The starting design was a 65-residue helical minibinder set against UPF0340 protein SUBVAR_06114 from Bacillota. All structures and outcomes described here were computed, and none was measured.

Target sequence: MELSELTAQARRATEELLEAAHLETGDIFVVGCSSSEITGGRIGHHSSMEAAAAVLAGVLPPLQEQGVYLAAQCCEHLNRAIVLEREVAKTYGYQIVAAIPQPHAGGSWATNCWHTFQDPVLVEEVQAAAGMDIGGTLIGMHLRRVAVPVRLSIDHIGQAILLCARTRPPFIGGARAVYSEEEPR

Starting binder sequence: GEEERERERKLMAIEQAVTMGKALGASDEELRKAKETGETMNEKDARKYMRLFLAEEEASVKARQ

Binder helix 1 lay across two target helices, with M12 and Q16 against target H115, and T19, M20, A23 and L24 along the target stretch from E50 to A57. From binder helix 3, R47 hydrogen-bonded to the target backbone around H115, and E58 formed a salt bridge with target R11.

## Mutant 1: position 12

Changing M to V at position 12 greatly reduced predicted binding. Binder M12 had rested against target H115, and the shorter, branched valine probably could not reach as far. The mutant could not be placed reliably on the target, so its contacts were unknown. The starting design remained the current lead.

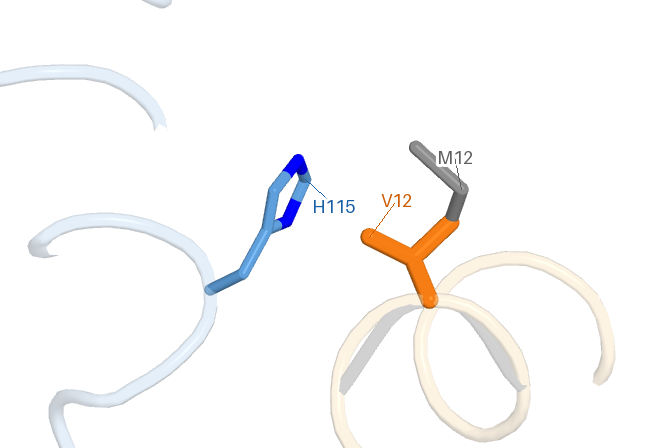
M to V at position 12, overlaid on the earlier pose near target H115, with the old side chain gray, the new one orange and the target blue. These views use one predicted model apiece and draw its polar contacts as dashes; the description keeps to bonds found in a majority of the models.

## Mutant 2: position 58

With E to N at position 58, computed binding went up. A hydrogen bond replaced the salt bridge to target R11, and contact with target P61 persisted, although binder R51 lost its bond to the backbone of target T116. A neutral amide may have suited a site that also lay near the acidic target E65. This mutant became the current lead.

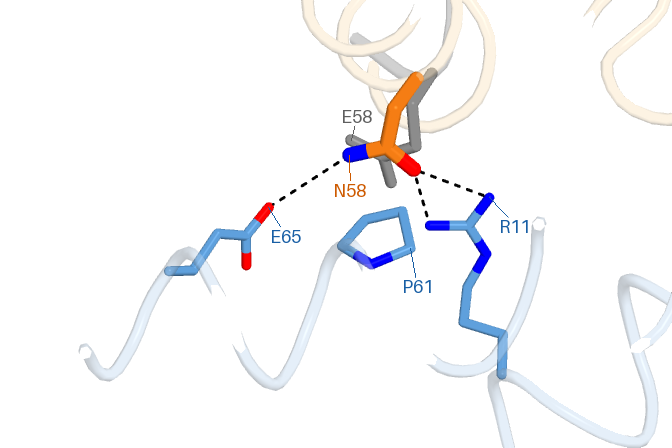
E to N at position 58, with target R11, P61 and E65.

## Mutant 3: position 16

The edit Q to I at position 16 improved predicted binding. Isoleucine gave up a hydrogen bond to target N112 and contact with T116, but still lay against N112 and H115 and now reached target M49. Binder A23 also gained contact with target L3. Nonpolar packing was apparently worth more here than the hydrogen bond, and the edit was carried forward.

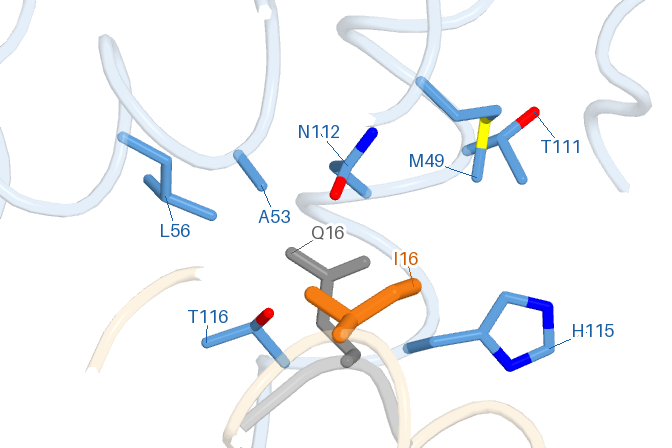
Q to I at position 16, among target M49, N112, H115 and T116.

## Mutant 4: positions 20 and 23

Combining M to A at position 20 with A to R at position 23 sent computed binding sharply down. Binder M20 had covered target A53, L56 and A57, while A23 had fitted against target L3 and A54. No dependable model of the new complex emerged. Lost hydrophobic surface, crowding by arginine, or both could have been responsible, and neither edit was kept.

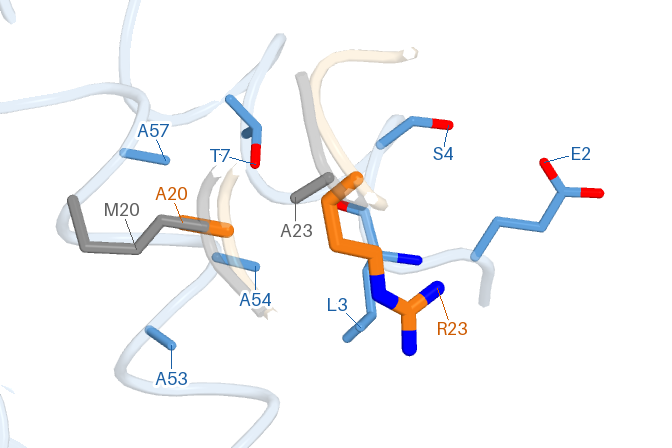
M to A at position 20 and A to R at position 23, overlaid on the earlier pose beside target L3, A53, A54 and A57.

## Mutant 5: position 23

Predicted binding was essentially unchanged by A to S at position 23. Serine preserved the contacts with target L3 and A54 and added a hydrogen bond to target T7. That bond may only have repaid the cost of taking a hydroxyl out of water. The current lead kept alanine.

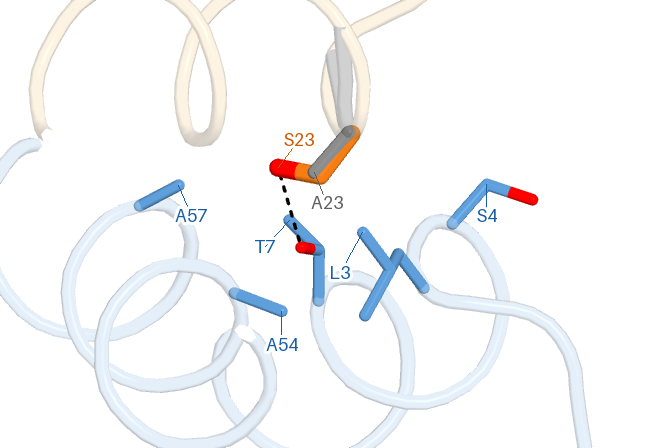
A to S at position 23, with target L3, T7 and A54.

## Mutant 6: positions 47 and 60

The mutant carrying R to K at position 47 and S to K at position 60 ranked higher. Binder R47 had hydrogen-bonded to the backbone of target W114, H115 and F117. Of these three bonds, lysine kept only the one to F117, but it added packing against target Q118. Position 60 had no lasting contact with the target before or after. The gain could not be assigned to either edit alone, and both entered the current lead.

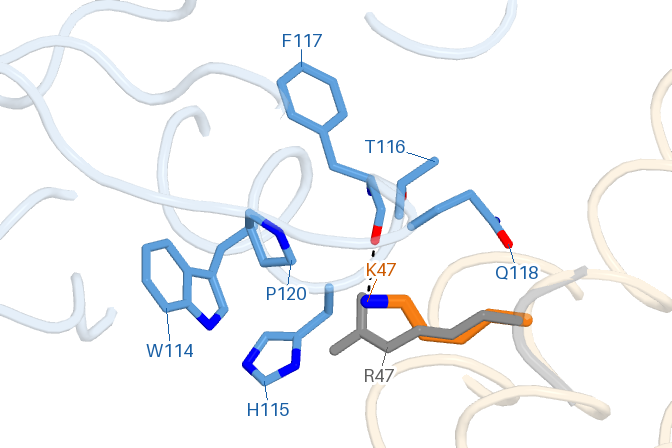
R to K at position 47, beside target W114 through Q118.

## Mutant 7: position 51

After R to E at position 51, computed binding stayed about level. Both side chains merely grazed target Q64 and Q118, which probably explains why reversing the charge mattered so little. The edit was not retained.

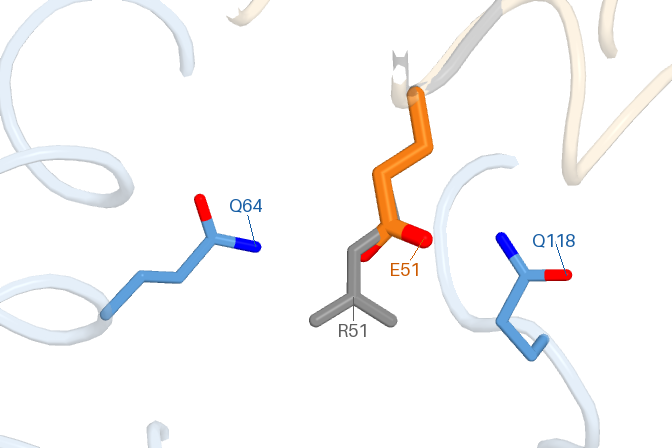
R to E at position 51, with target Q64 and Q118.

## Mutant 8: position 19

The edit T to V at position 19 left the ranking much the same. Valine resembles threonine in shape and met the same target residues, E50 and A53, suggesting that the hydroxyl contributed little. Threonine stayed in the current lead.

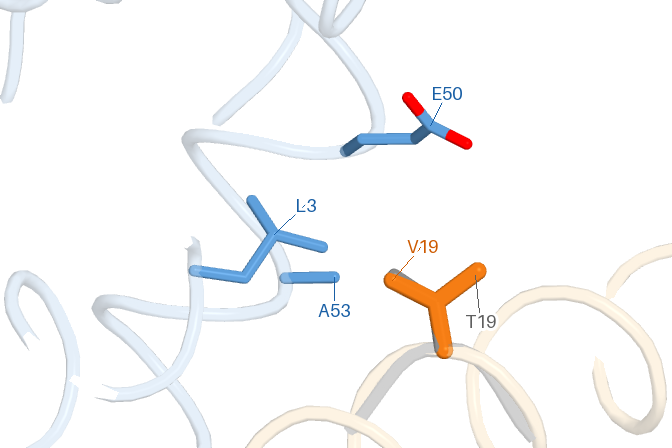
T to V at position 19, with target L3, E50 and A53.

## Mutant 9: position 23

Changing A to E at position 23 reduced predicted binding by a wide margin. Glutamate still touched target L3 and A54, reached T7 and hydrogen-bonded to the backbone of S4. However, binder I16 lost target M49, and binder T19 lost target E50. A larger, charged group in this snug site may have displaced helix 1, costing more than the added contacts returned. The edit was dropped.

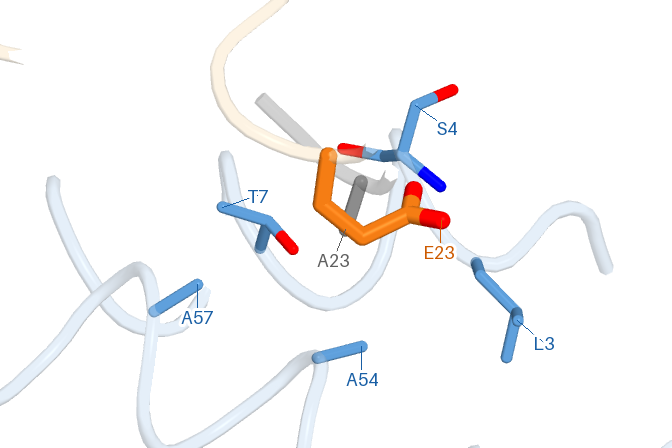
A to E at position 23, among target L3, S4, T7 and A54.

## Mutant 10: positions 17 and 47

With A to S at position 17 and K to R at position 47, the design ranked lower. Arginine regained its bonds to the backbone of target W114 and H115 but lost the contacts with Q118, while neither residue at position 17 engaged the target consistently. The result fitted a preference for lysine over arginine, but serine could also have destabilized helix 1. The current lead took neither edit.

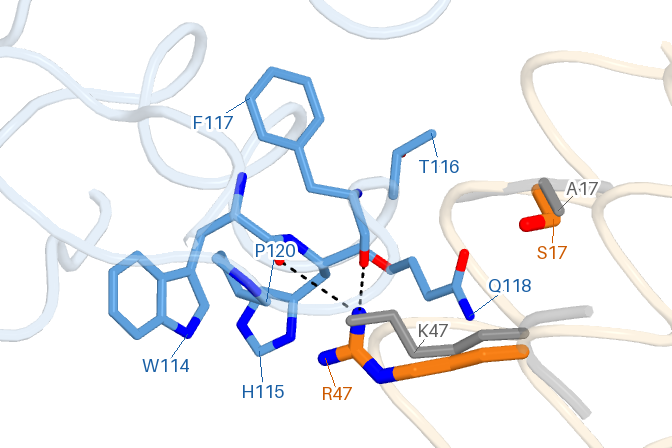
A to S at position 17 and K to R at position 47, with target W114 through Q118.

## Mutant 11: position 58

Computed binding went down with N to K at position 58. Lysine stayed against target P61 but lost the hydrogen bond to target R11, whose positive charge it probably repelled. Asparagine, which had outranked both an acidic and a basic residue here, was retained.

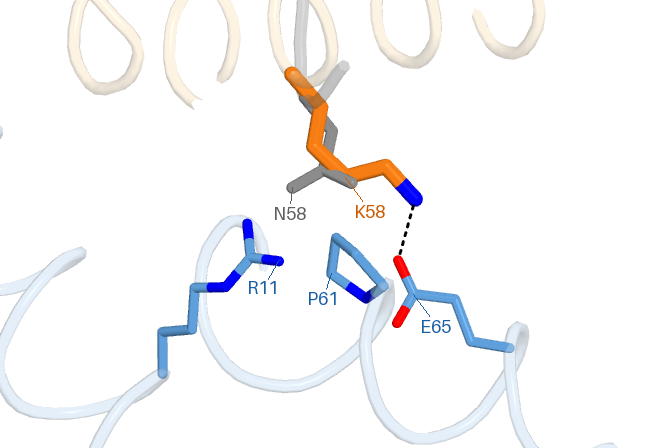
N to K at position 58, with target R11, P61 and E65.

## Mutant 12: positions 51 and 65

Together, R to W at position 51 and Q to A at position 65 left predicted binding about unchanged. Where arginine had only skimmed the surface, tryptophan lay against target T116, F117 and Q118 and bonded to the T116 backbone. Alanine lost a glancing contact with target R11, and binder K47 no longer packed against target H115. Gains and losses may have cancelled, and the pair was set aside.

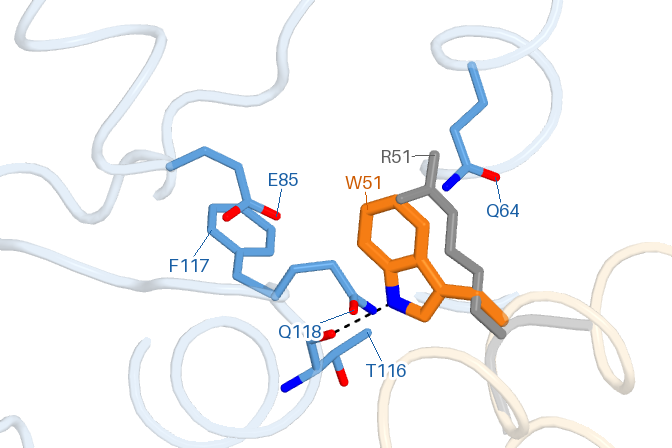
R to W at position 51, near target T116, F117 and Q118.

## Mutant 13: position 13

The mutant with A to K at position 13 ranked far lower. Both residues touched target H115, and little else shifted, so the contacts did not explain the size of the loss. One possibility is that a long, charged side chain was poorly accommodated beside the histidine. Alanine stayed.

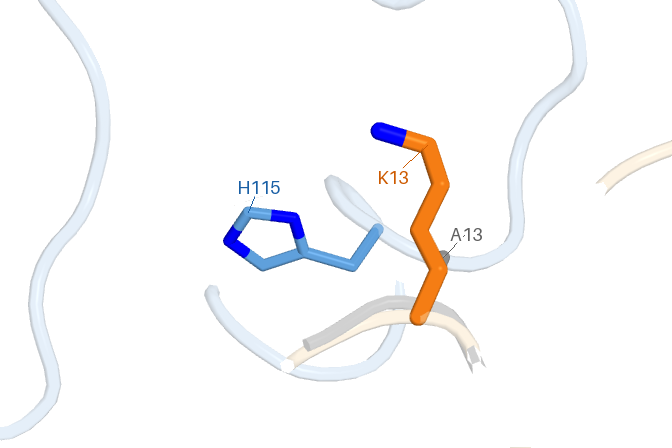
A to K at position 13, beside target H115.

## Mutant 14: position 47

The edit K to M at position 47 made no clear difference to computed binding. Methionine lacked lysine's hydrogen bonds to target F117 and Q118 and only brushed target H115, T116 and F117. Those bonds therefore seemed to add little net benefit. The current lead kept lysine.

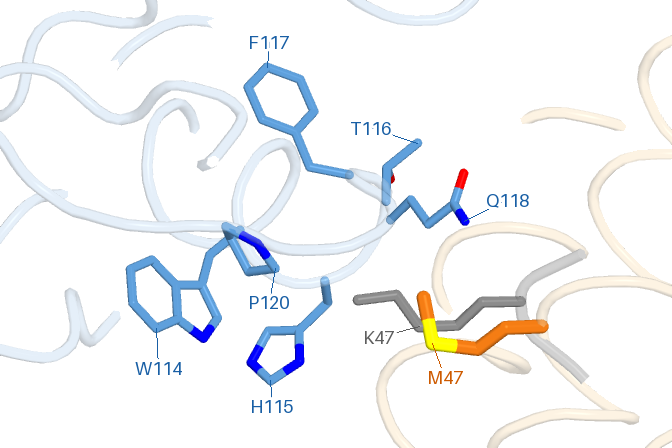
K to M at position 47, with target H115 through Q118.

## Mutant 15: position 19

Predicted binding was reduced by T to K at position 19. Lysine touched target E50 without forming a salt bridge and lost threonine's contact with target A53. Since valine had been tolerated, a compact, branched side chain appeared to fit better than a long one of complementary charge. The edit was not kept.

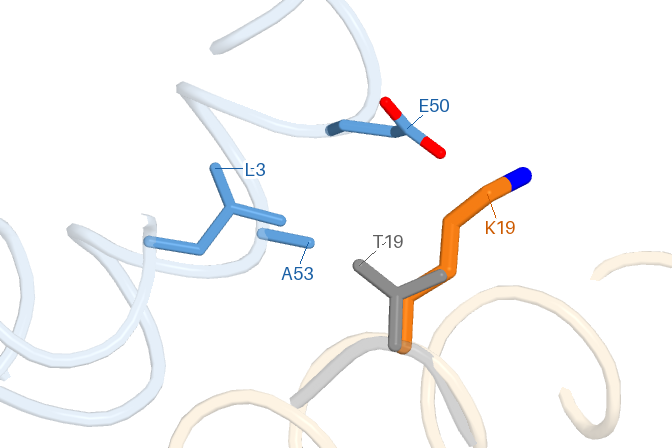
T to K at position 19, with target L3, E50 and A53.

## Mutant 16: position 47

With K to N at position 47, the ranking held about steady. Lysine had engaged target H115, F117 and Q118, whereas the shorter asparagine made no persistent contact. As with methionine, this suggested that lysine's contacts were dispensable. The current lead was left as it was.

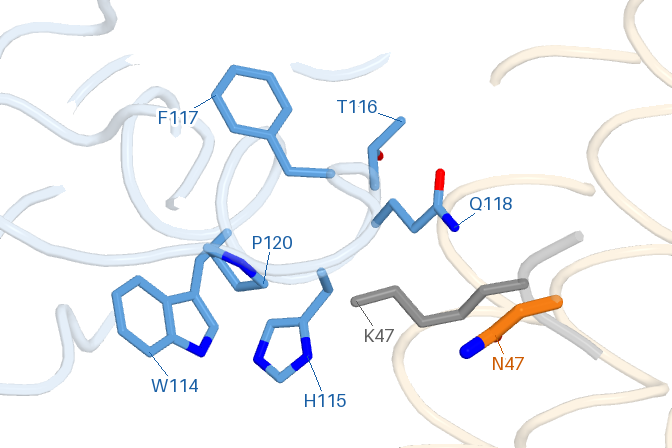
K to N at position 47, with target W114 through Q118.

## The resulting design

The best design overall was mutant 6, which ranked far above the start and had a confidently predicted interface. It carried Q to I at position 16, R to K at position 47, E to N at position 58 and S to K at position 60.

Final binder sequence: GEEERERERKLMAIEIAVTMGKALGASDEELRKAKETGETMNEKDAKKYMRLFLAEENAKVKARQ

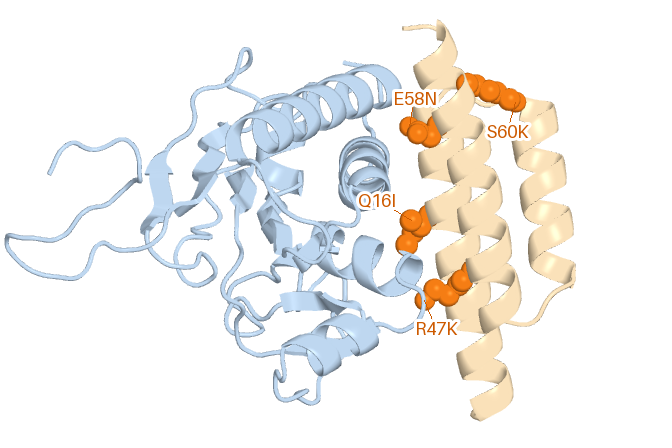
The final complex, with the target pale blue, the binder pale orange and the side chains that differ from the start as orange spheres.

Against this target, the predictions favored a largely nonpolar face on binder helix 1. That meant methionine at 12 and alanine at 13 beside target H115, isoleucine at 16 reaching target M49, threonine or valine at 19, and a small alanine or serine at 23. Binder M20 and L24 covered the patch around target A57, although M20 was never edited alone and L24 was not varied.

On helix 3, they favored neutral, polar asparagine at 58 facing target R11. Position 51 was permissive, and position 47 accepted lysine, methionine or asparagine about equally. The edits they weighed against were shortening M12 to valine, placing lysine at 13, 19 or 58, and putting a large, charged side chain at 23.